A minibinder for an amidohydrolase-related protein from Austwickia

The starting design was a 68-residue minibinder that laid two helices against a mostly helical surface of an amidohydrolase-related domain-containing protein from Austwickia sp. Every structure and outcome here came from computation, and none was measured.

The target sequence: MNGYVLNDRAVVNAYGLIEDKRFVVGTDWDSSHPTPADQAAFLEAHSWDTFALWHLAVDEGAAEETMARHQFAVGDFTRVHRSALVRCVERARAGQHHVLEEAAQELLHRLDTKAGIDLGK

The starting binder: NPNGEFQLDFDELERHLPGFLPFLIGLFRRRRRRGEPVTARAFEDYVRLFVELFIERRREEHEERLRQ

Predicted complex (target, then binder):
């Protein structure tokens, strides 16, 4: 899997949401992930640029203005999900996407710090 | 507010700044440990993005309040 480029705007967007306490820690990402219908509804109300802000990666092999181009979702279009960031770390690690993994890890660390979860640091 | 002009809340901006620089430094330290280039332009781009997105979100929130 060799087409992913980090979306710096999405990293900063997720950081800002975390700092505004717009995140949730107790969800299961498989059941919380926006469905294709949820994504289509979001795109009816918002731009592709805004959709991209919710995804840490751009798949440069995918066509412009497609859902497939935007990968590594961080949340549900309202809040960042800790479970989504965990999935991002796991997926990036499995695919050896080191830059993505590092960004997801730093966001996850920041979320845990903001949530008051002691990581022994 | 009949005037309705968006104004930046500097108290809110000040609340966000203490966390952003350590976050960015942490990100860059991870990249450096892996041998990735860490350039002044990359740092500058992140700072610009932070300011842009902070302002954009507040502007959107302001406009939403006016619709109510």
């Amino acid at each position: 899997m060799n087409g992913y480029v980090l979306n710096d705007r999405a990293v900063v967007n997720a950081y800002g949401l975390i700092e505004d306490k717009r995140f949730v820690v107790g969800t299961d990402w498989d059941s919380s992930h926006p469905t294709p219908a949820d994504q289509a509804a979001f795109l009816e109300a918002h731009s592709w640029d805004t959709f991209a802000l919710w995804h840490l990666a751009v798949d440069e092999g995918a066509a412009e203005e497609t859902m497939a181009r935007h990968q590594f979702a961080v949340g549900d279009f309202t809040r960042v999900h800790r479970s989504a960031l965990v999935r991002c770390v796991e997926r990036a690690r499995a695919g050896q996407h080191h830059v993505l993994e590092e960004a997801a890890q730093e966001l996850l660390h920041r979320l845990d710090t903001k949530a008051g979860i002691d990581l022994g640091k | 507010n009949p005037n309705g002009e968006f104004q930046l809340d500097f108290d809110e901006l000040e609340r966000h700044l203490p966390g952003f620089l350590p976050f960015l430094i942490g990100l860059f330290r991870r990249r450096r440990r892996r041998g990735e280039p860490v350039t002044a332009r990359a740092f500058e781009d992140y700072v610009r993005l932070f300011v842009e997105l902070f302002i954009e979100r507040r502007r959107e929130e302001h406009e939403e309040r006016l619709r109510q």

On the binder's first helix, F20, F23 and L27 covered a patch around target Y15, A103 and L107, while R30 and R34 reached target glutamates. On the second, Y46, L49, F50 and L53 gathered around target V12, with charged pairs nearby. At each step, one mutation was made in the best design so far, the incumbent.

The first step was R31F, on the first helix, where the arginine only grazed target L6, D8, V99 and E102. The computed verdict was a gain, and the mutation was carried forward. The phenylalanine settled against target L6, V99, E102 and A103, and binder R30 gained a salt bridge to target E102. A ring probably suited this largely nonpolar patch better than a charged group did.

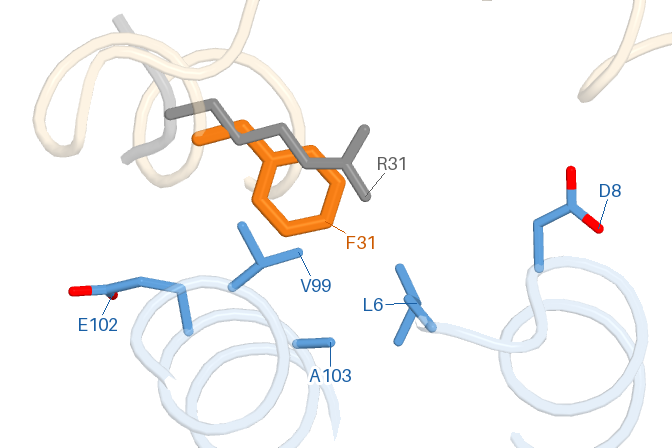
R31F beside target L6, D8, V99, E102 and A103, with the old side chain gray, the new one orange and target residues blue. The close-ups each come from a single predicted structure, whose polar contacts are dashed; the discussion ignores those that don't recur across predictions.

Next came L53I, in a second-helix leucine that touched target R9, V12, N13 and the target's own L53. In silico it looked like a wash, so the leucine stayed. Isoleucine kept all but the contact with target L53, which apparently mattered little.

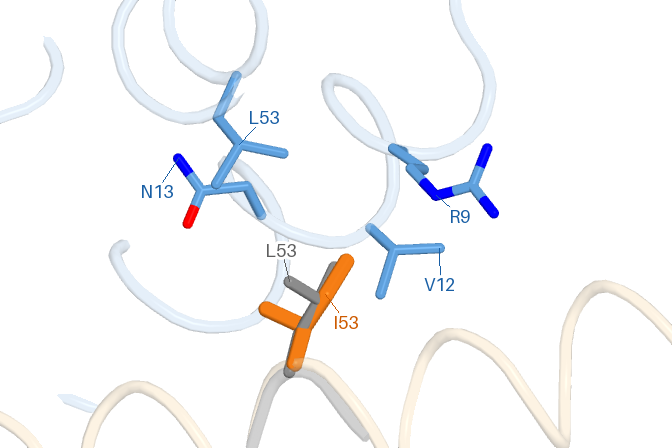
Binder L53I with target R9, V12, N13 and L53.

Farther along that helix, E61K reversed a charge that had paired with target R22. Predicted binding remained comparable, and the incumbent stood. Lysine found no lasting partner, suggesting that the salt bridge contributed little.

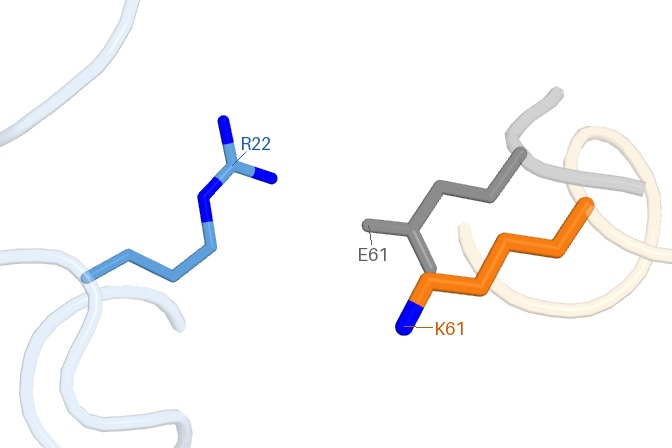
E61K with target R22.

E61Q replaced the same partner of target R22 with a neutral amide. The modelled interaction matched the incumbent's. Glutamine also made no stable contact, so removing the charge seemed as harmless as reversing it.

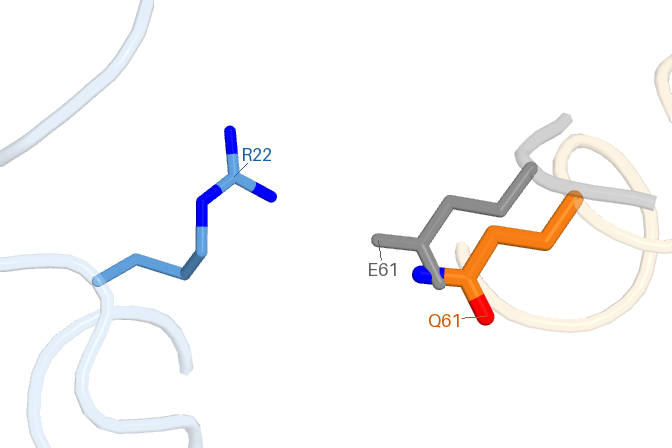
E61Q with target R22.

R57H changed a second-helix arginine that, in the incumbent, only brushed target N13, G16, L17 and D20. Affinity was expected to hold steady. Histidine just reached target D20, and there may have been little to lose.

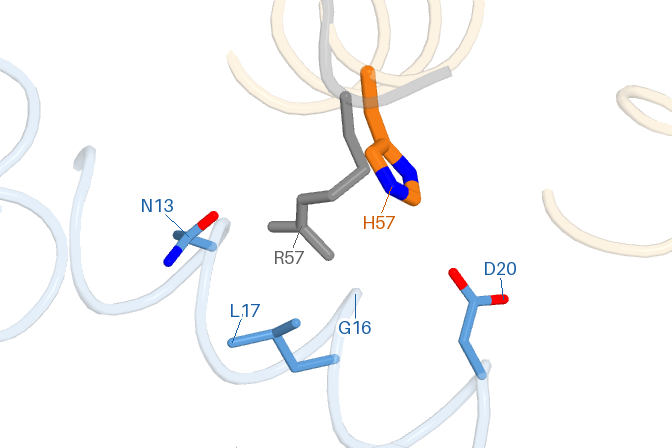
R57H with target N13, G16, L17 and D20.

L49F enlarged a second-helix residue resting on target D8, R9 and V12. The prediction came back as a loss, and leucine was retained. The ring touched the same residues, but binder L53 lost its packing on target R9, and binder R34 its hydrogen bond to target H98. The extra bulk may have nudged the helices out of their fit.

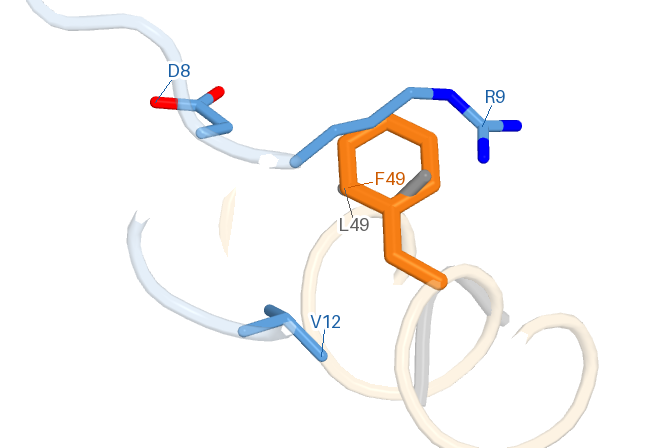
L49F with target D8, R9 and V12.

E61S put a small polar residue in place of the glutamate facing target R22. By computation, this looked like an even trade. Serine had no persistent contact, again suggesting that the pairing was dispensable.

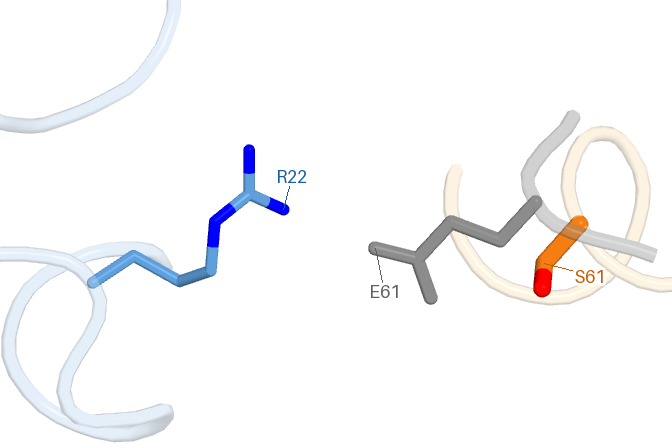
E61S with target R22.

R33N altered a first-helix arginine with no regular partner on the target. Modelled binding stayed about the same. Asparagine had none either, as one might expect for a position outside the working interface.

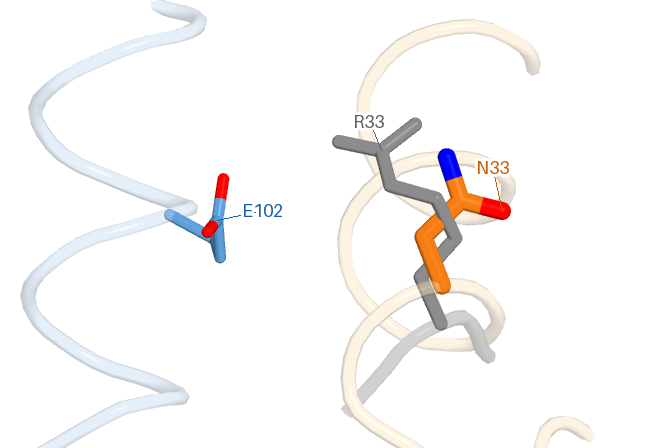
R33N with target E102.

F20S removed a first-helix ring that lay against target Y15, at a position whose backbone also hydrogen-bonded to that tyrosine. The predicted interaction was weaker than the incumbent's, and the mutation was dropped. Serine still touched and hydrogen-bonded to Y15, but the binder shifted: its F23 left target L107, and its L27 left target A103 and E106. The ring probably helped to seat the helix.

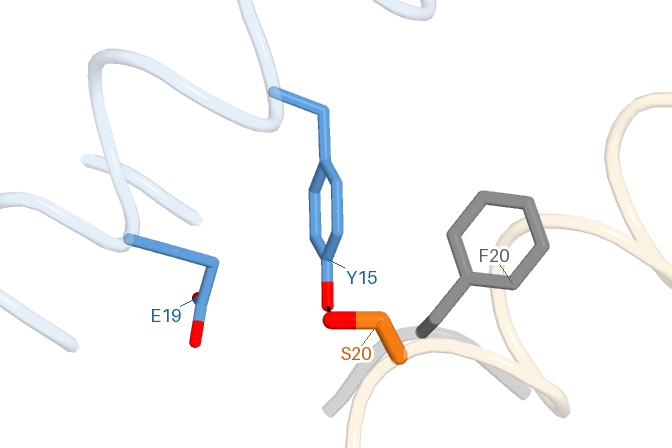
F20S with target Y15 and E19.

One turn along, F23W replaced a ring nestled among target V11, Y15, E106, L107 and R110. Affinity was predicted to rise, and this design, still carrying R31F, became the incumbent. Tryptophan kept those neighbours and added a hydrogen bond to the backbone of target E106. Its broader ring and its NH donor, which phenylalanine lacks, plausibly explained the gain.

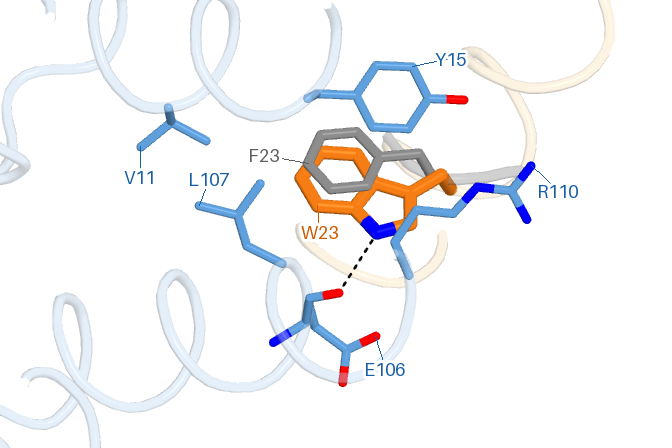
F23W with target V11, Y15, E106, L107 and R110.

I25R introduced a charge at a first-helix position that did not engage the target. The computed verdict was neutral. Arginine stayed unengaged too, and although binder W23 lost contact with target V11, there was no evident cost.

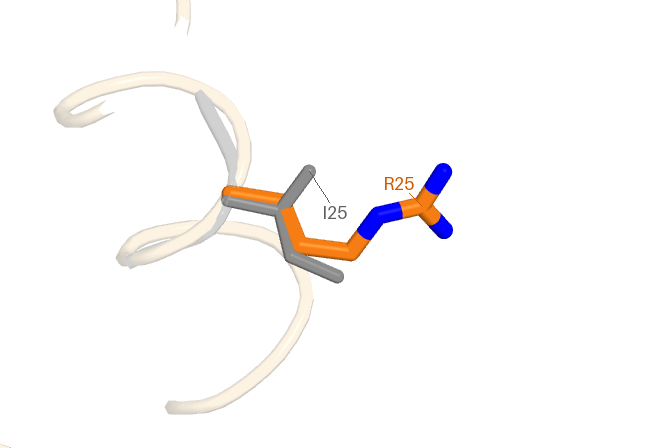
I25R, with no target residue near enough to draw.

D45R reversed the charge of a second-helix aspartate that had no settled target contact. In the model it made little difference, and the aspartate stayed. Arginine did lie against target D8 and form a salt bridge, but the cost of desolvating and ordering it may have offset the attraction.

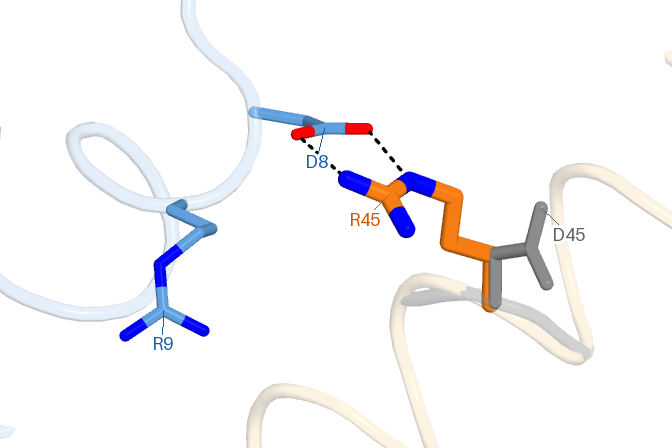
D45R with target D8 and R9.

G19D added a side chain to a first-helix glycine whose backbone hydrogen-bonded to target Y15. Predicted binding was much as before. The backbone bond survived, and the new acid sat near target E19, a like charge that was apparently tolerated.

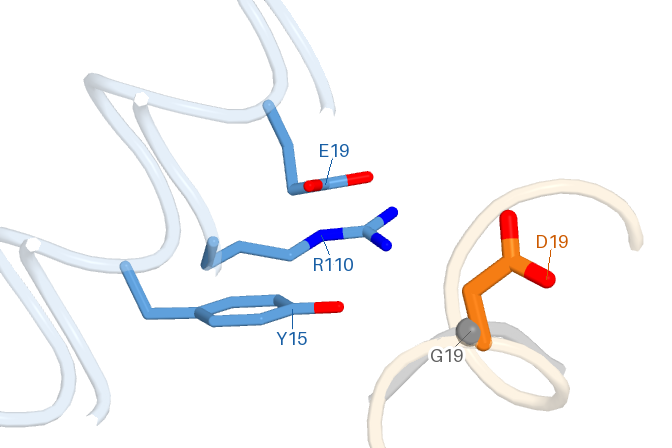
G19D with target Y15, E19 and R110.

R58L exchanged a second-helix arginine, salt-bridged to target D20, for a nonpolar residue. With it, the binder formed a weaker modelled interaction than the incumbent did, so arginine remained. Leucine made no sustained contact, and binder R57 came away from target L17. This charge pair probably helped to hold that end of the helix down.

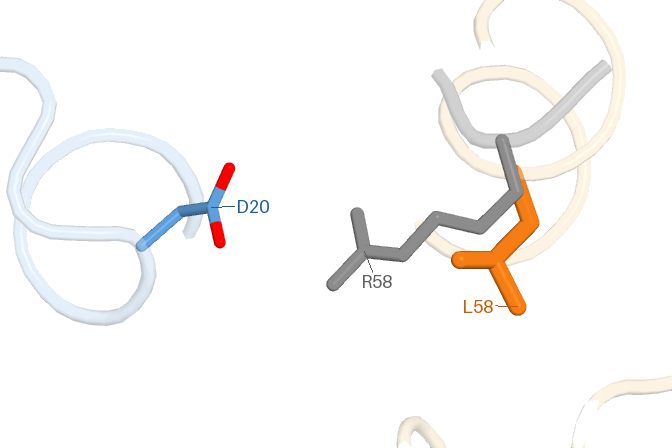
R58L with target D20.

A42L lengthened a second-helix alanine that had no firm contact with the target. Expected affinity held level. Leucine only skimmed target D8, presumably burying too little surface to matter.

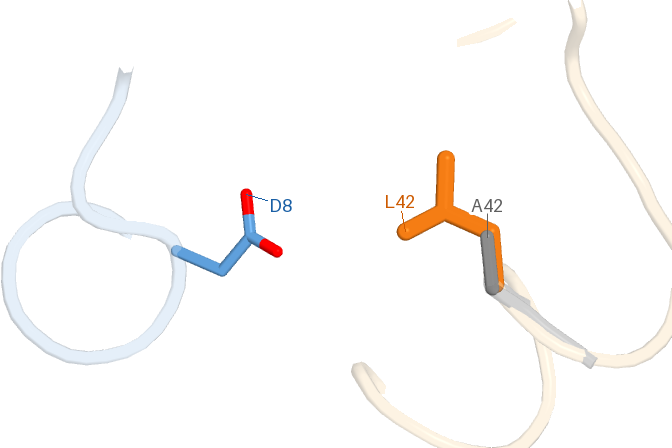
A42L with target D8.

In the binder's connecting loop, E36A shortened a glutamate that leaned on target V99. The calculation called it a draw. Alanine scarcely reached V99, and binder L27 lost its contact with target A103, but neither seemed decisive.

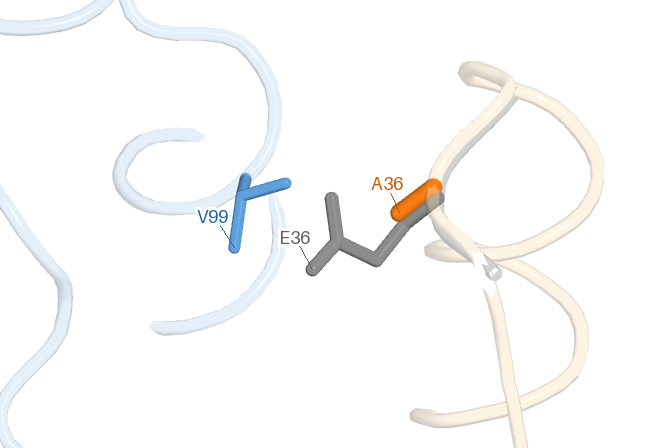
E36A with target V99.

F20I swapped the ring against target Y15 for a branched aliphatic side chain. In silico this looked like a large downgrade, and phenylalanine was kept. Isoleucine still touched Y15, but the backbone hydrogen bond was gone. Binder W23 traded its bond to the backbone of target E106 for another to that residue and lost target R110, while binder L27 lost target A103. Taken with the serine result, this suggested a need for the flat ring, beyond hydrophobicity alone.

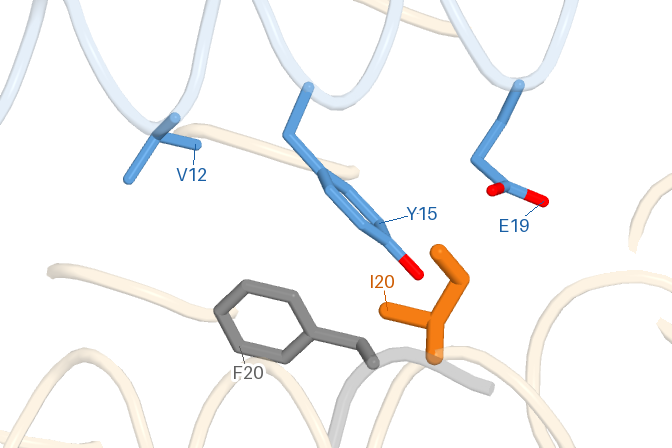
F20I with target V12, Y15 and E19.

The best design overall was R31F+F23W, which was predicted to bind far better than the start and had a confidently modelled interface.

Its sequence: NPNGEFQLDFDELERHLPGFLPWLIGLFRRFRRRGEPVTARAFEDYVRLFVELFIERRREEHEERLRQ

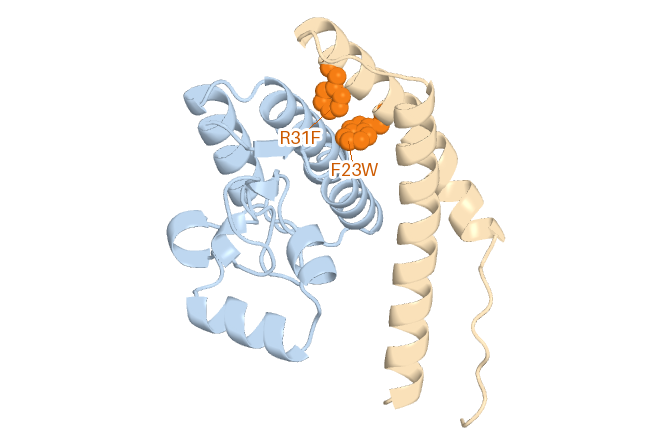
The final complex, with the target pale blue, the binder pale orange and the side chains of R31F+F23W as orange spheres.

So what did this target want? The predictions favored aromatic residues along the binder's first helix: phenylalanine at 20 against target Y15, tryptophan at 23 bonding to the backbone of target E106, and phenylalanine at 31 against target L6, V99 and A103. On the second helix, they favored leucine at 49, within the nonpolar cluster around target V12, and arginine at 58 opposite target D20.

Binder positions 19, 25, 33, 36, 42, 45, 53, 57 and 61 accepted the substitutions tried without predicted benefit, so a salt bridge gained or lost was by itself a poor guide. The changes to avoid, by these predictions, were replacing the ring at 20, even with another hydrophobic residue, putting a bulky ring at 49, and giving up the positive charge at 58.